Designing a minibinder for prefoldin subunit beta

A lone phenylalanine sits among the arginines, glutamines and aliphatic side chains of a mostly helical site on our target, prefoldin subunit beta from Thermoprotei. The binder is a 78-residue chain with two helices. Every structure and binding outcome here is predicted, and none is measured.

Target sequence: MAEQIPPELQNRIMHLQQLQNQLNMIRLQKQSVELELREVERVLRELQSIPANEILYKSLGHILVKTTKEKVEKELNERKEILELRLETLKRQEKHIETQFNDIRRKVTEELTKIYKVKQAS

Starting binder: SSSSSERQLAKILIQEAHQLFSLIEKLFKAIEKVKDEKDDKDDKDKDEKIISQLLEQIKDNLFVFILFLIIFILQFNP

Predicted complex (target, then binder):
């Protein structure tokens, strides 16, 4: 007995789900990078109100290590640049997969519409 | 053979449902974070953008879930 949904359409729907899983993973990574970037930017803003010669302490888990405002700002700006590059890469990957997802979604929607119209006419 | 296809389809439906619940949980956490933010407009704008992105992602995942549900009904409910 032939299936009511053509096998090629079923394969496209399976491909759509695979693309969605890829998008979900990329978006999780992107959100993680965005959250760290926001925290780095917040700390850089907070440092603006601290005098240049103030002694600061950096947490290394179980210990606090003495540092300077200048050192912290340099490290955070370098981290910010790395995070911005990672975010740009993730945005490009997301856009690429979104384009494929939207193309297949459009094709699936068109095929389902044809099937519905054929069933209505018979 | 239809038993194997039915199990595969049910597995996919469960996976899609779990993904939807995860996205909804993240949405509620993001909404709570916006409620707790006070005077930092930049942080509030960024969190509201995250909320909008989560809503769009939920919409896309719901679309895929509904497609698989339709296949399941049409193939295994003649």
């Amino acid at each position: 007995m032939a299936e009511q949904i053509p096998p090629e359409l079923q394969n496209r729907i399976m491909h759509l789900q695979q693309l969605q899983n890829q998008l979900n993973m990329i978006r999780l990574q992107k959100q993680s990078v965005e959250l760290e970037l926001r925290e780095v930017e917040r700390v850089l803003r907070e440092l603006q109100s601290i005098p240049a010669n103030e002694i600061l302490y950096k947490s290394l888990g179980h210990i606090l290590v003495k540092t300077t405002k200048e050192k912290v700002e340099k490290e955070l700006n370098e981290r910010k640049e790395i995070l911005e590059l990672r975010l740009e890469t993730l945005k490009r990957q997301e856009k690429h997969i979104e384009t494929q997802f939207n193309d297949i979604r459009r094709k699936v929607t068109e095929e389902l519409t044809k099937i519905y119209k054929v069933k209505q006419a018979s | 053979s239809s038993s194997s296809s039915e199990r595969q389809l049910a597995k996919i439906l469960i996976q899609e449902a779990h993904q939807l619940f995860s996205l909804i949980e993240k949405l509620f956490k993001a909404i709570e974070k916006v409620k707790d933010e006070k005077d930092d407009k930049d942080d509030k704008d960024k969190d509201e953008k995250i909320i909008s992105q989560l809503l769009e992602q939920i919409k896309d995942n719901l679309f895929v879930f509904i497609l698989f549900l339709i296949i399941f009904i049409l193939q295994f409910n003649p």

Each step makes swaps in the parent, the best design so far, and is judged against it. Target residues are labelled as such; all others are the binder's.

Step 1. L9F/K46V appears to favor binding in the prediction. The starting design has no dependable pose, so there are no old contacts to compare. V46, on the second helix, lies against target R38, while F9, on the first, finds no lasting partner. Removing a lysine near an arginine plausibly relieves repulsion, though the swaps are not tested separately. Both carry forward.

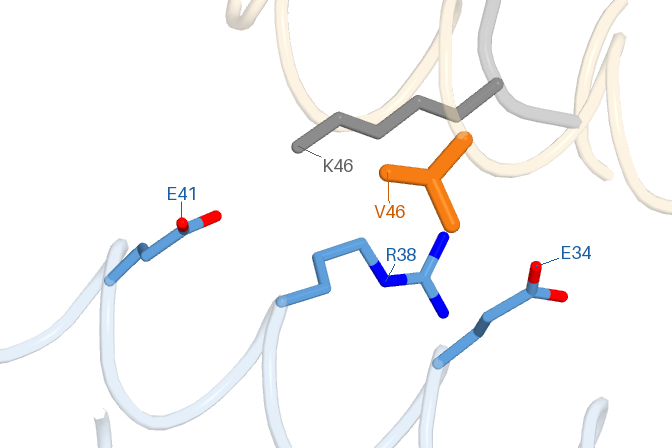
K46V beside target E34, R38 and E41, with the old side chain gray, the new one orange and target residues blue. In every panel, a dashed line is a polar contact in that particular model; the discussion ignores those that don't recur across predictions.

Step 2. The predicted affinity of K26E/D40I probably stays level with the parent's. Position 26, on the first helix, gives up a faint contact with target L28, and loop position 40 loses a salt bridge to target R45. That bridge seems dispensable. The parent stays.

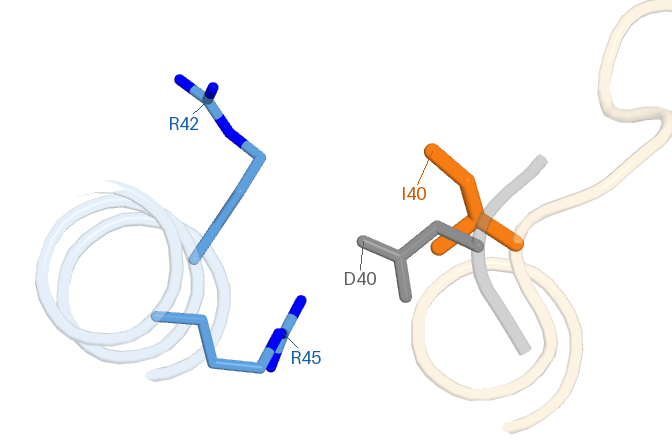
D40I beside target R42 and R45.

Step 3. Swapping in D47S/F68Y is expected to leave a weaker binder. On the parent's second helix, D47 pairs with target R38, and F68 rests on target I13, M14 and Q17. The variant has no reliable pose. Serine removes a complementary charge and tyrosine brings a hydroxyl to a largely nonpolar patch; either could be responsible. Neither is kept.

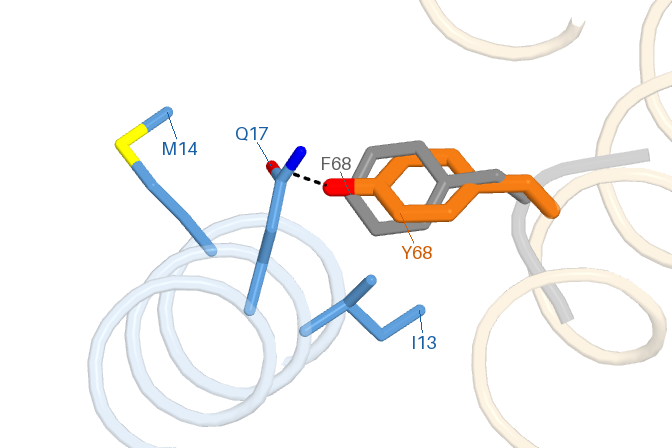
F68Y beside target I13, M14 and Q17.

Step 4. The computed verdict on K33E/E56L is essentially unchanged binding. K33 sits near the like charge of target R38, and E33 removes that pairing without forming a steady contact. L56 leans on target R27, which E56 only grazes, but N61 loses its hydrogen bond to target Q20. Gains and losses may cancel, and the parent stands.

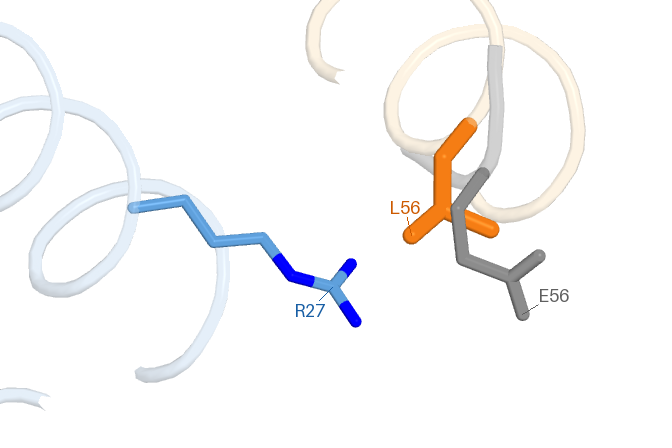
E56L beside target R27.

Step 5. For I71A/L74I, the predicted change in binding is an increase. Near the end of the second helix, I71 contacts target I5 and I13, whereas A71 meets target L112. L74 only brushes target K119; I74 nestles against target I5, I115 and Y116 and makes a backbone hydrogen bond with target K119.

Nearby, L67 shifts from target I13 to target T109, and V64 gains target L16. E16 gains a hydrogen bond to target Q20, while D60 loses target R105 and N61 loses target N24. The smaller residue at 71 and the reshaped one at 74 may together seat the helix better on this nonpolar surface. This becomes the parent.

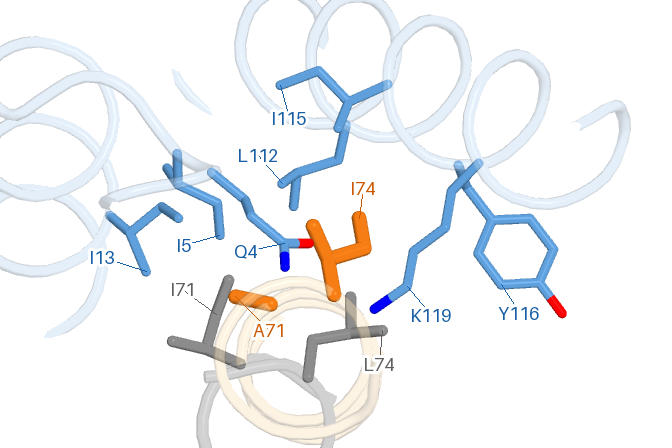
I71A/L74I among target I5, I13, L112, I115, Y116 and K119.

Step 6. Given I12L/Q75V, the model expects diminished binding. I12, on the first helix, rests on target M14, whereas L12 just skims target I13 and Q17. Q75, late in the second helix, hydrogen-bonds to the backbone of target I5; valine can only lie against target Q4 and I5. E16, D60 and L67 also shed contacts, although F9 gains some. Either swap could be costly, and both are dropped.

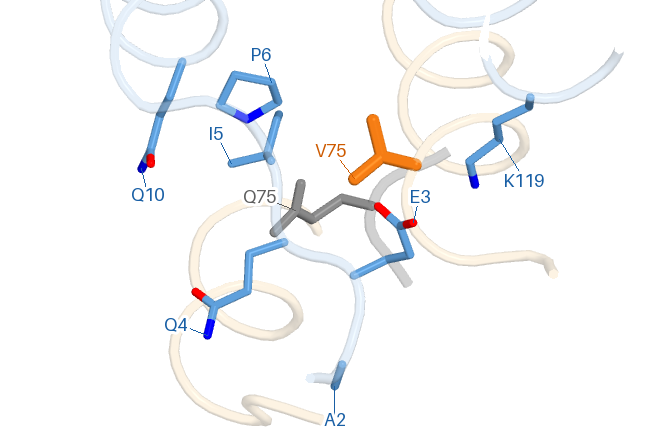
Q75V beside target E3, Q4 and I5.

Step 7. Placed in the parent, I50V/Q75A seems unfavorable to predicted binding. Midway along the second helix, the shorter V50 keeps target Q31 but no longer reaches target L35. A75 loses the bond to the target I5 backbone, and D43 loosens its hold on target R38. Trimming both side chains probably leaves too little contact, and the parent remains.

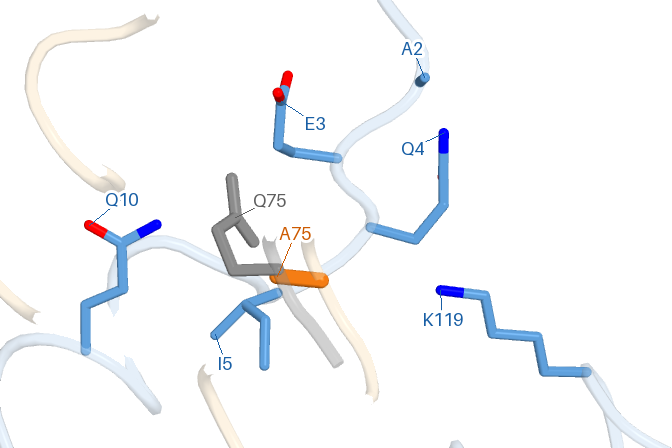
Q75A beside target E3, Q4 and I5.

Step 8. The predicted affinity of Q53K/I74Y sinks far below the parent's. Q53 normally lies along target R27 and bonds to its backbone, while I74 fits among target I5, I115 and Y116. No trustworthy pose survives. Lysine may repel the arginine, or tyrosine may be too bulky for the niche. Both are discarded.

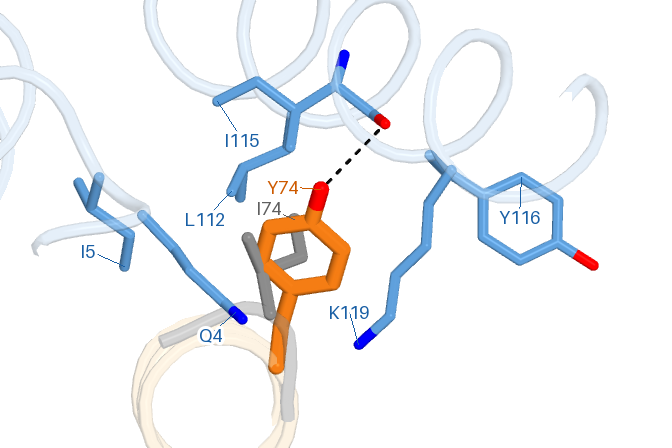
I74Y among target I5, I115, Y116 and K119.

Step 9. Swapping in I70M/Q75H should leave a roughly equal binder, by prediction. The longer M70 reaches target L112, which I70 hardly meets, and I74 also gains that leucine. H75 trades the bond to the target I5 backbone for packing on target Q4 and I5. Added packing may offset the lost bond. We keep the parent.

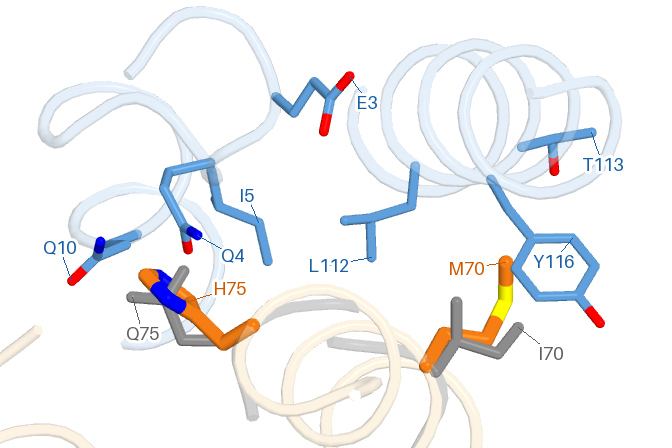
I70M/Q75H near target Q4, I5 and L112.

Step 10. The modelled verdict on Q53L/E56G is little change in binding. L53 gives up the bond to the target R27 backbone but spreads across target R27, K30 and Q31, whose side chains offer nonpolar stems. G56 makes its own backbone hydrogen bond with target R27. Glutamine at 53 is evidently replaceable in this combination, but the parent stays.

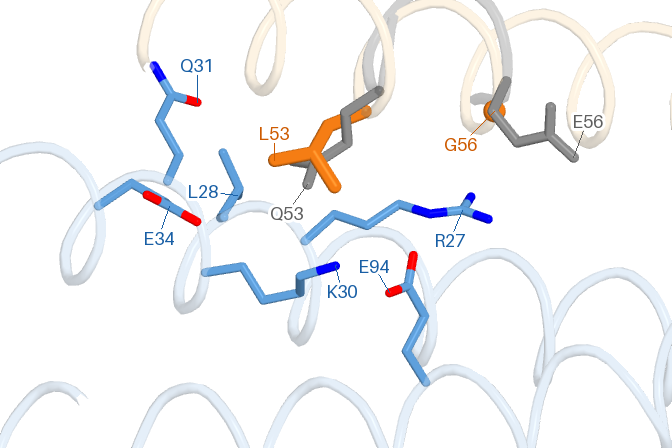
Q53L/E56G near target R27, K30 and Q31.

Step 11. For Q57E/Q75V, the computed change in binding is a large decrease. Q57 lies against target R27 and Q75 bonds to the target I5 backbone, but the variant has no dependable pose. Glutamate beside arginine looks attractive, so simple charge pairing does not explain this. Q75V also appears in step 6, which makes it a suspect without clearing Q57E. Neither is kept.

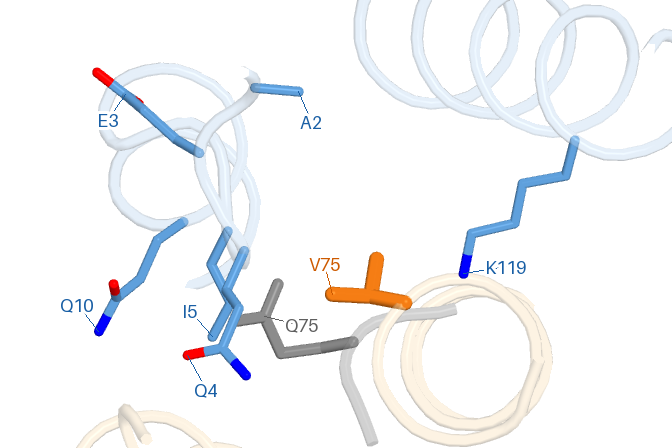
Q75V near target Q4, I5 and Q10.

Step 12. Given Q19H/D42E, the model expects weaker binding. On the first helix, Q19 grazes target Q20, N21 and N24, while H19 both touches and hydrogen-bonds to target N24. E42, early in the second helix, preserves the aspartate's salt bridge to target R45. These contacts do not explain the decline. The parent stands.

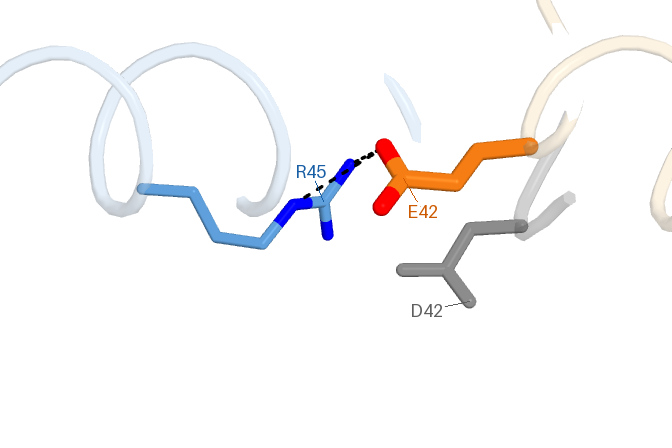
D42E beside target R45.

Step 13. Q19R/L67H appears strongly unfavorable to predicted binding. R19 forms hydrogen bonds to target Q20 and N21, while E16 loses its own to target Q20. H67 keeps the leucine's neighbors, target V108, T109 and L112, now bonding to the threonine and also touching target R105. A polar ring on this largely nonpolar patch may cost more than its bond repays, though R19 could share the blame. Both are dropped.

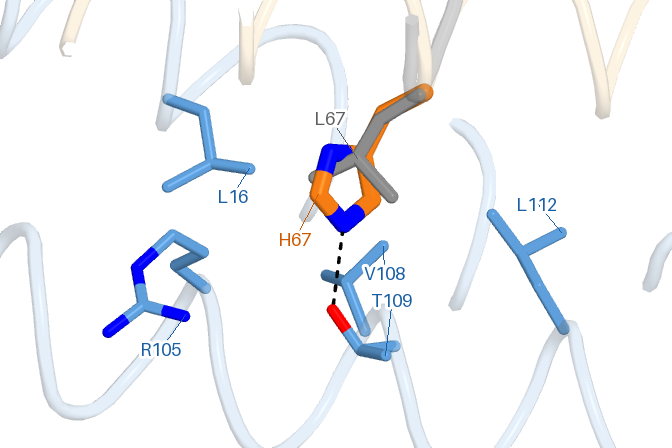
L67H among target R105, V108, T109 and L112.

Step 14. The computed affinity of E16N/A71V probably stays level with the parent's. On the first helix, N16 keeps the hydrogen bond to target Q17 but loses that to target Q20. V71 contacts target I5 instead of target L112. D60 and N61 regain polar partners while D43 lets go of target R38, suggesting an even trade. The parent remains.

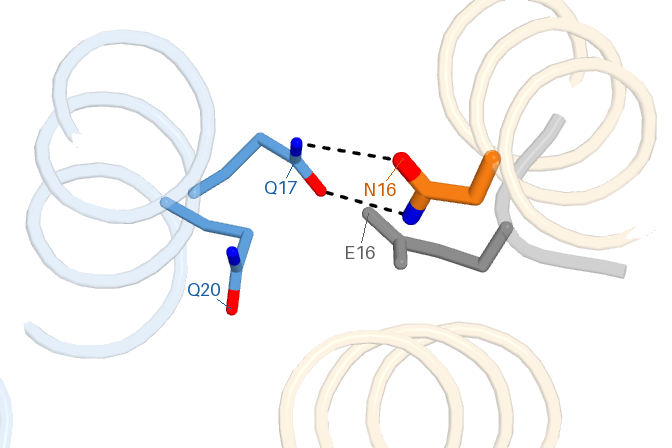
E16N beside target Q17 and Q20.

Step 15. Swapping in D43Y/E56G is expected to leave about as good a binder. D43 holds target R38 through a salt bridge, packing and a backbone hydrogen bond, whereas Y43 merely brushes target E39 and R42. G56 has no steady contact. Q19 and N61 gain bonds to target N24, perhaps compensating, while I50, D60 and L67 lose some packing. The parent stays.

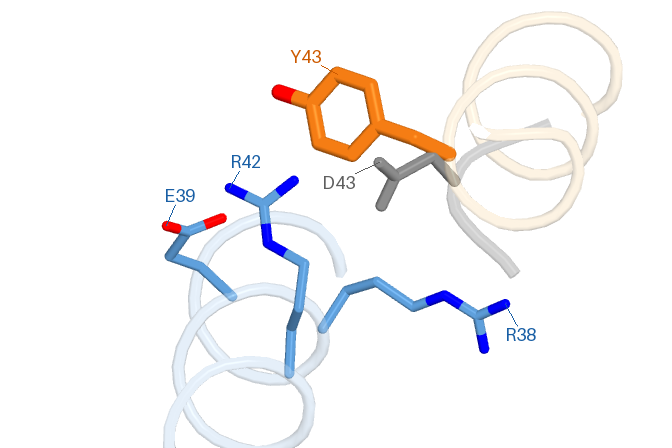
D43Y beside target R38, E39 and R42.

Step 16. The predicted verdict on Q75H/P78D is reduced binding. Here H75 retains the bond to the target I5 backbone and adds packing on target Q4 and I5. At the binder's tip, D78 loses the proline's slight contact with target K119. Since Q75H is tolerated in step 9, suspicion leans toward P78D, but the contacts explain little. Neither is kept.

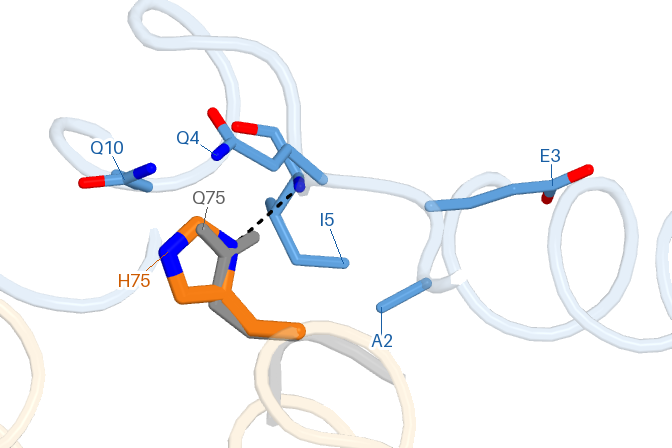
Q75H beside target E3, Q4 and I5.

Step 17. For V46T/A71P, the modelled change in binding is a decrease. T46 lies on target R38 just as valine does. P71 moves from target L112 to target I5, while L67 loses target T109 and L112, and I12 loses target M14. Valine makes the same shift at 71 in step 14 without an overall penalty, so proline's tendency to distort helices is a likelier cause. The parent stands.

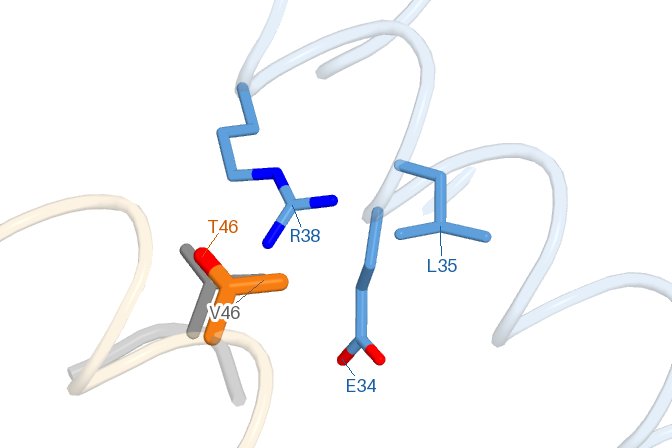
V46T beside target E34, L35 and R38.

Step 18. Given D43Q/F63Q, the model expects largely unaltered binding. Q43 abandons target R38, and D47 loses its bridge to it as well. On the second helix, Q63 lies against target R105 as the phenylalanine does. Neither the acid at 43 nor the ring at 63 seems essential. We keep the parent.

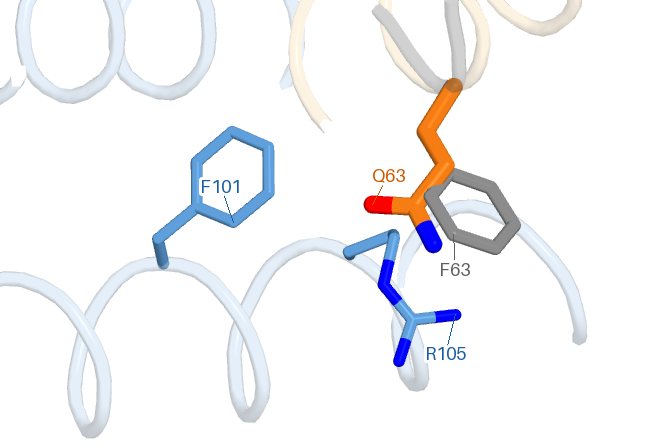
F63Q beside target F101 and R105.

Step 19. In the prediction, D60E/F63E appears strongly favorable to binding. E60 keeps the aspartate's salt bridge to target R27 and its packing on target F101, and with one more methylene it also hydrogen-bonds to target Q20. E63 turns simple packing on target R105 into a salt bridge.

Elsewhere, F9 gains target I5 and I13 and K26 gains target L28, while E16 and N61 lose hydrogen bonds. Neutral glutamine at 63 brings no gain in step 18, which hints that charge matters, but the credit belongs to the pair. Both carry forward.

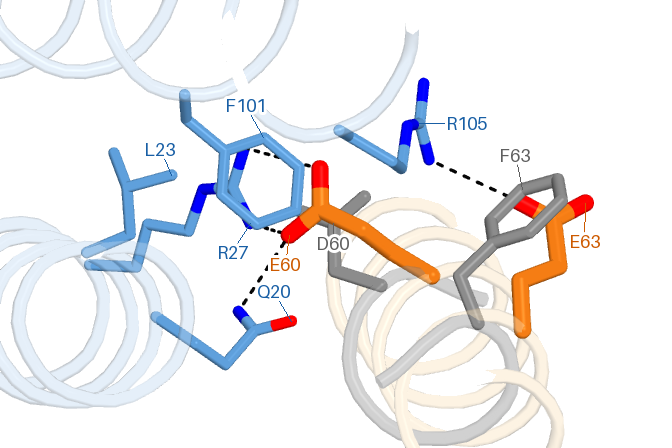
D60E/F63E among target Q20, R27, F101 and R105.

The best design overall combines L9F/K46V/D60E/F63E/I71A/L74I. It has a confidently modelled interface and is predicted to bind far better than the start.

Final binder: SSSSSERQFAKILIQEAHQLFSLIEKLFKAIEKVKDEKDDKDDKDVDEKIISQLLEQIKENLEVFILFLIAFIIQFNP

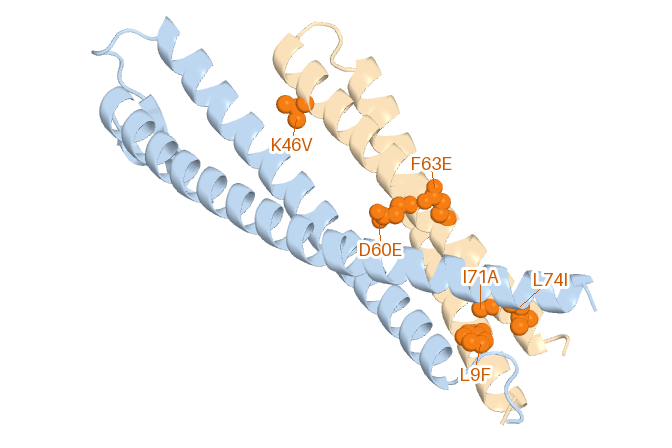
The final complex, with the target pale blue, the binder pale orange and side chains that differ from the start as orange spheres.

What does this target want? The predictions favor a long second helix that meets arginines with acids and nonpolar patches with closely fitting side chains. At its middle, they favor glutamates at 60 and 63, facing target R27 and R105, with E60 and V64 on target F101. Toward its end, they favor L67 and a small residue at 71 against target L112, F68 on target I13, L16 and Q17, I74 among target I5, I115 and Y116, and Q75 bonding to the target I5 backbone. Near its start, V46 and D47 meet target R38 and I50 reaches target L35, while the acid at 43 seems optional. The first helix adds F9 and I12 against target I13 and M14.

The predictions disfavor designs with lysine at 53, histidine at 67, proline at 71, tyrosine at 68 or 74, or valine or alanine at 75. Each of these is tested alongside another swap, so treat it as a caution and not a firm rule.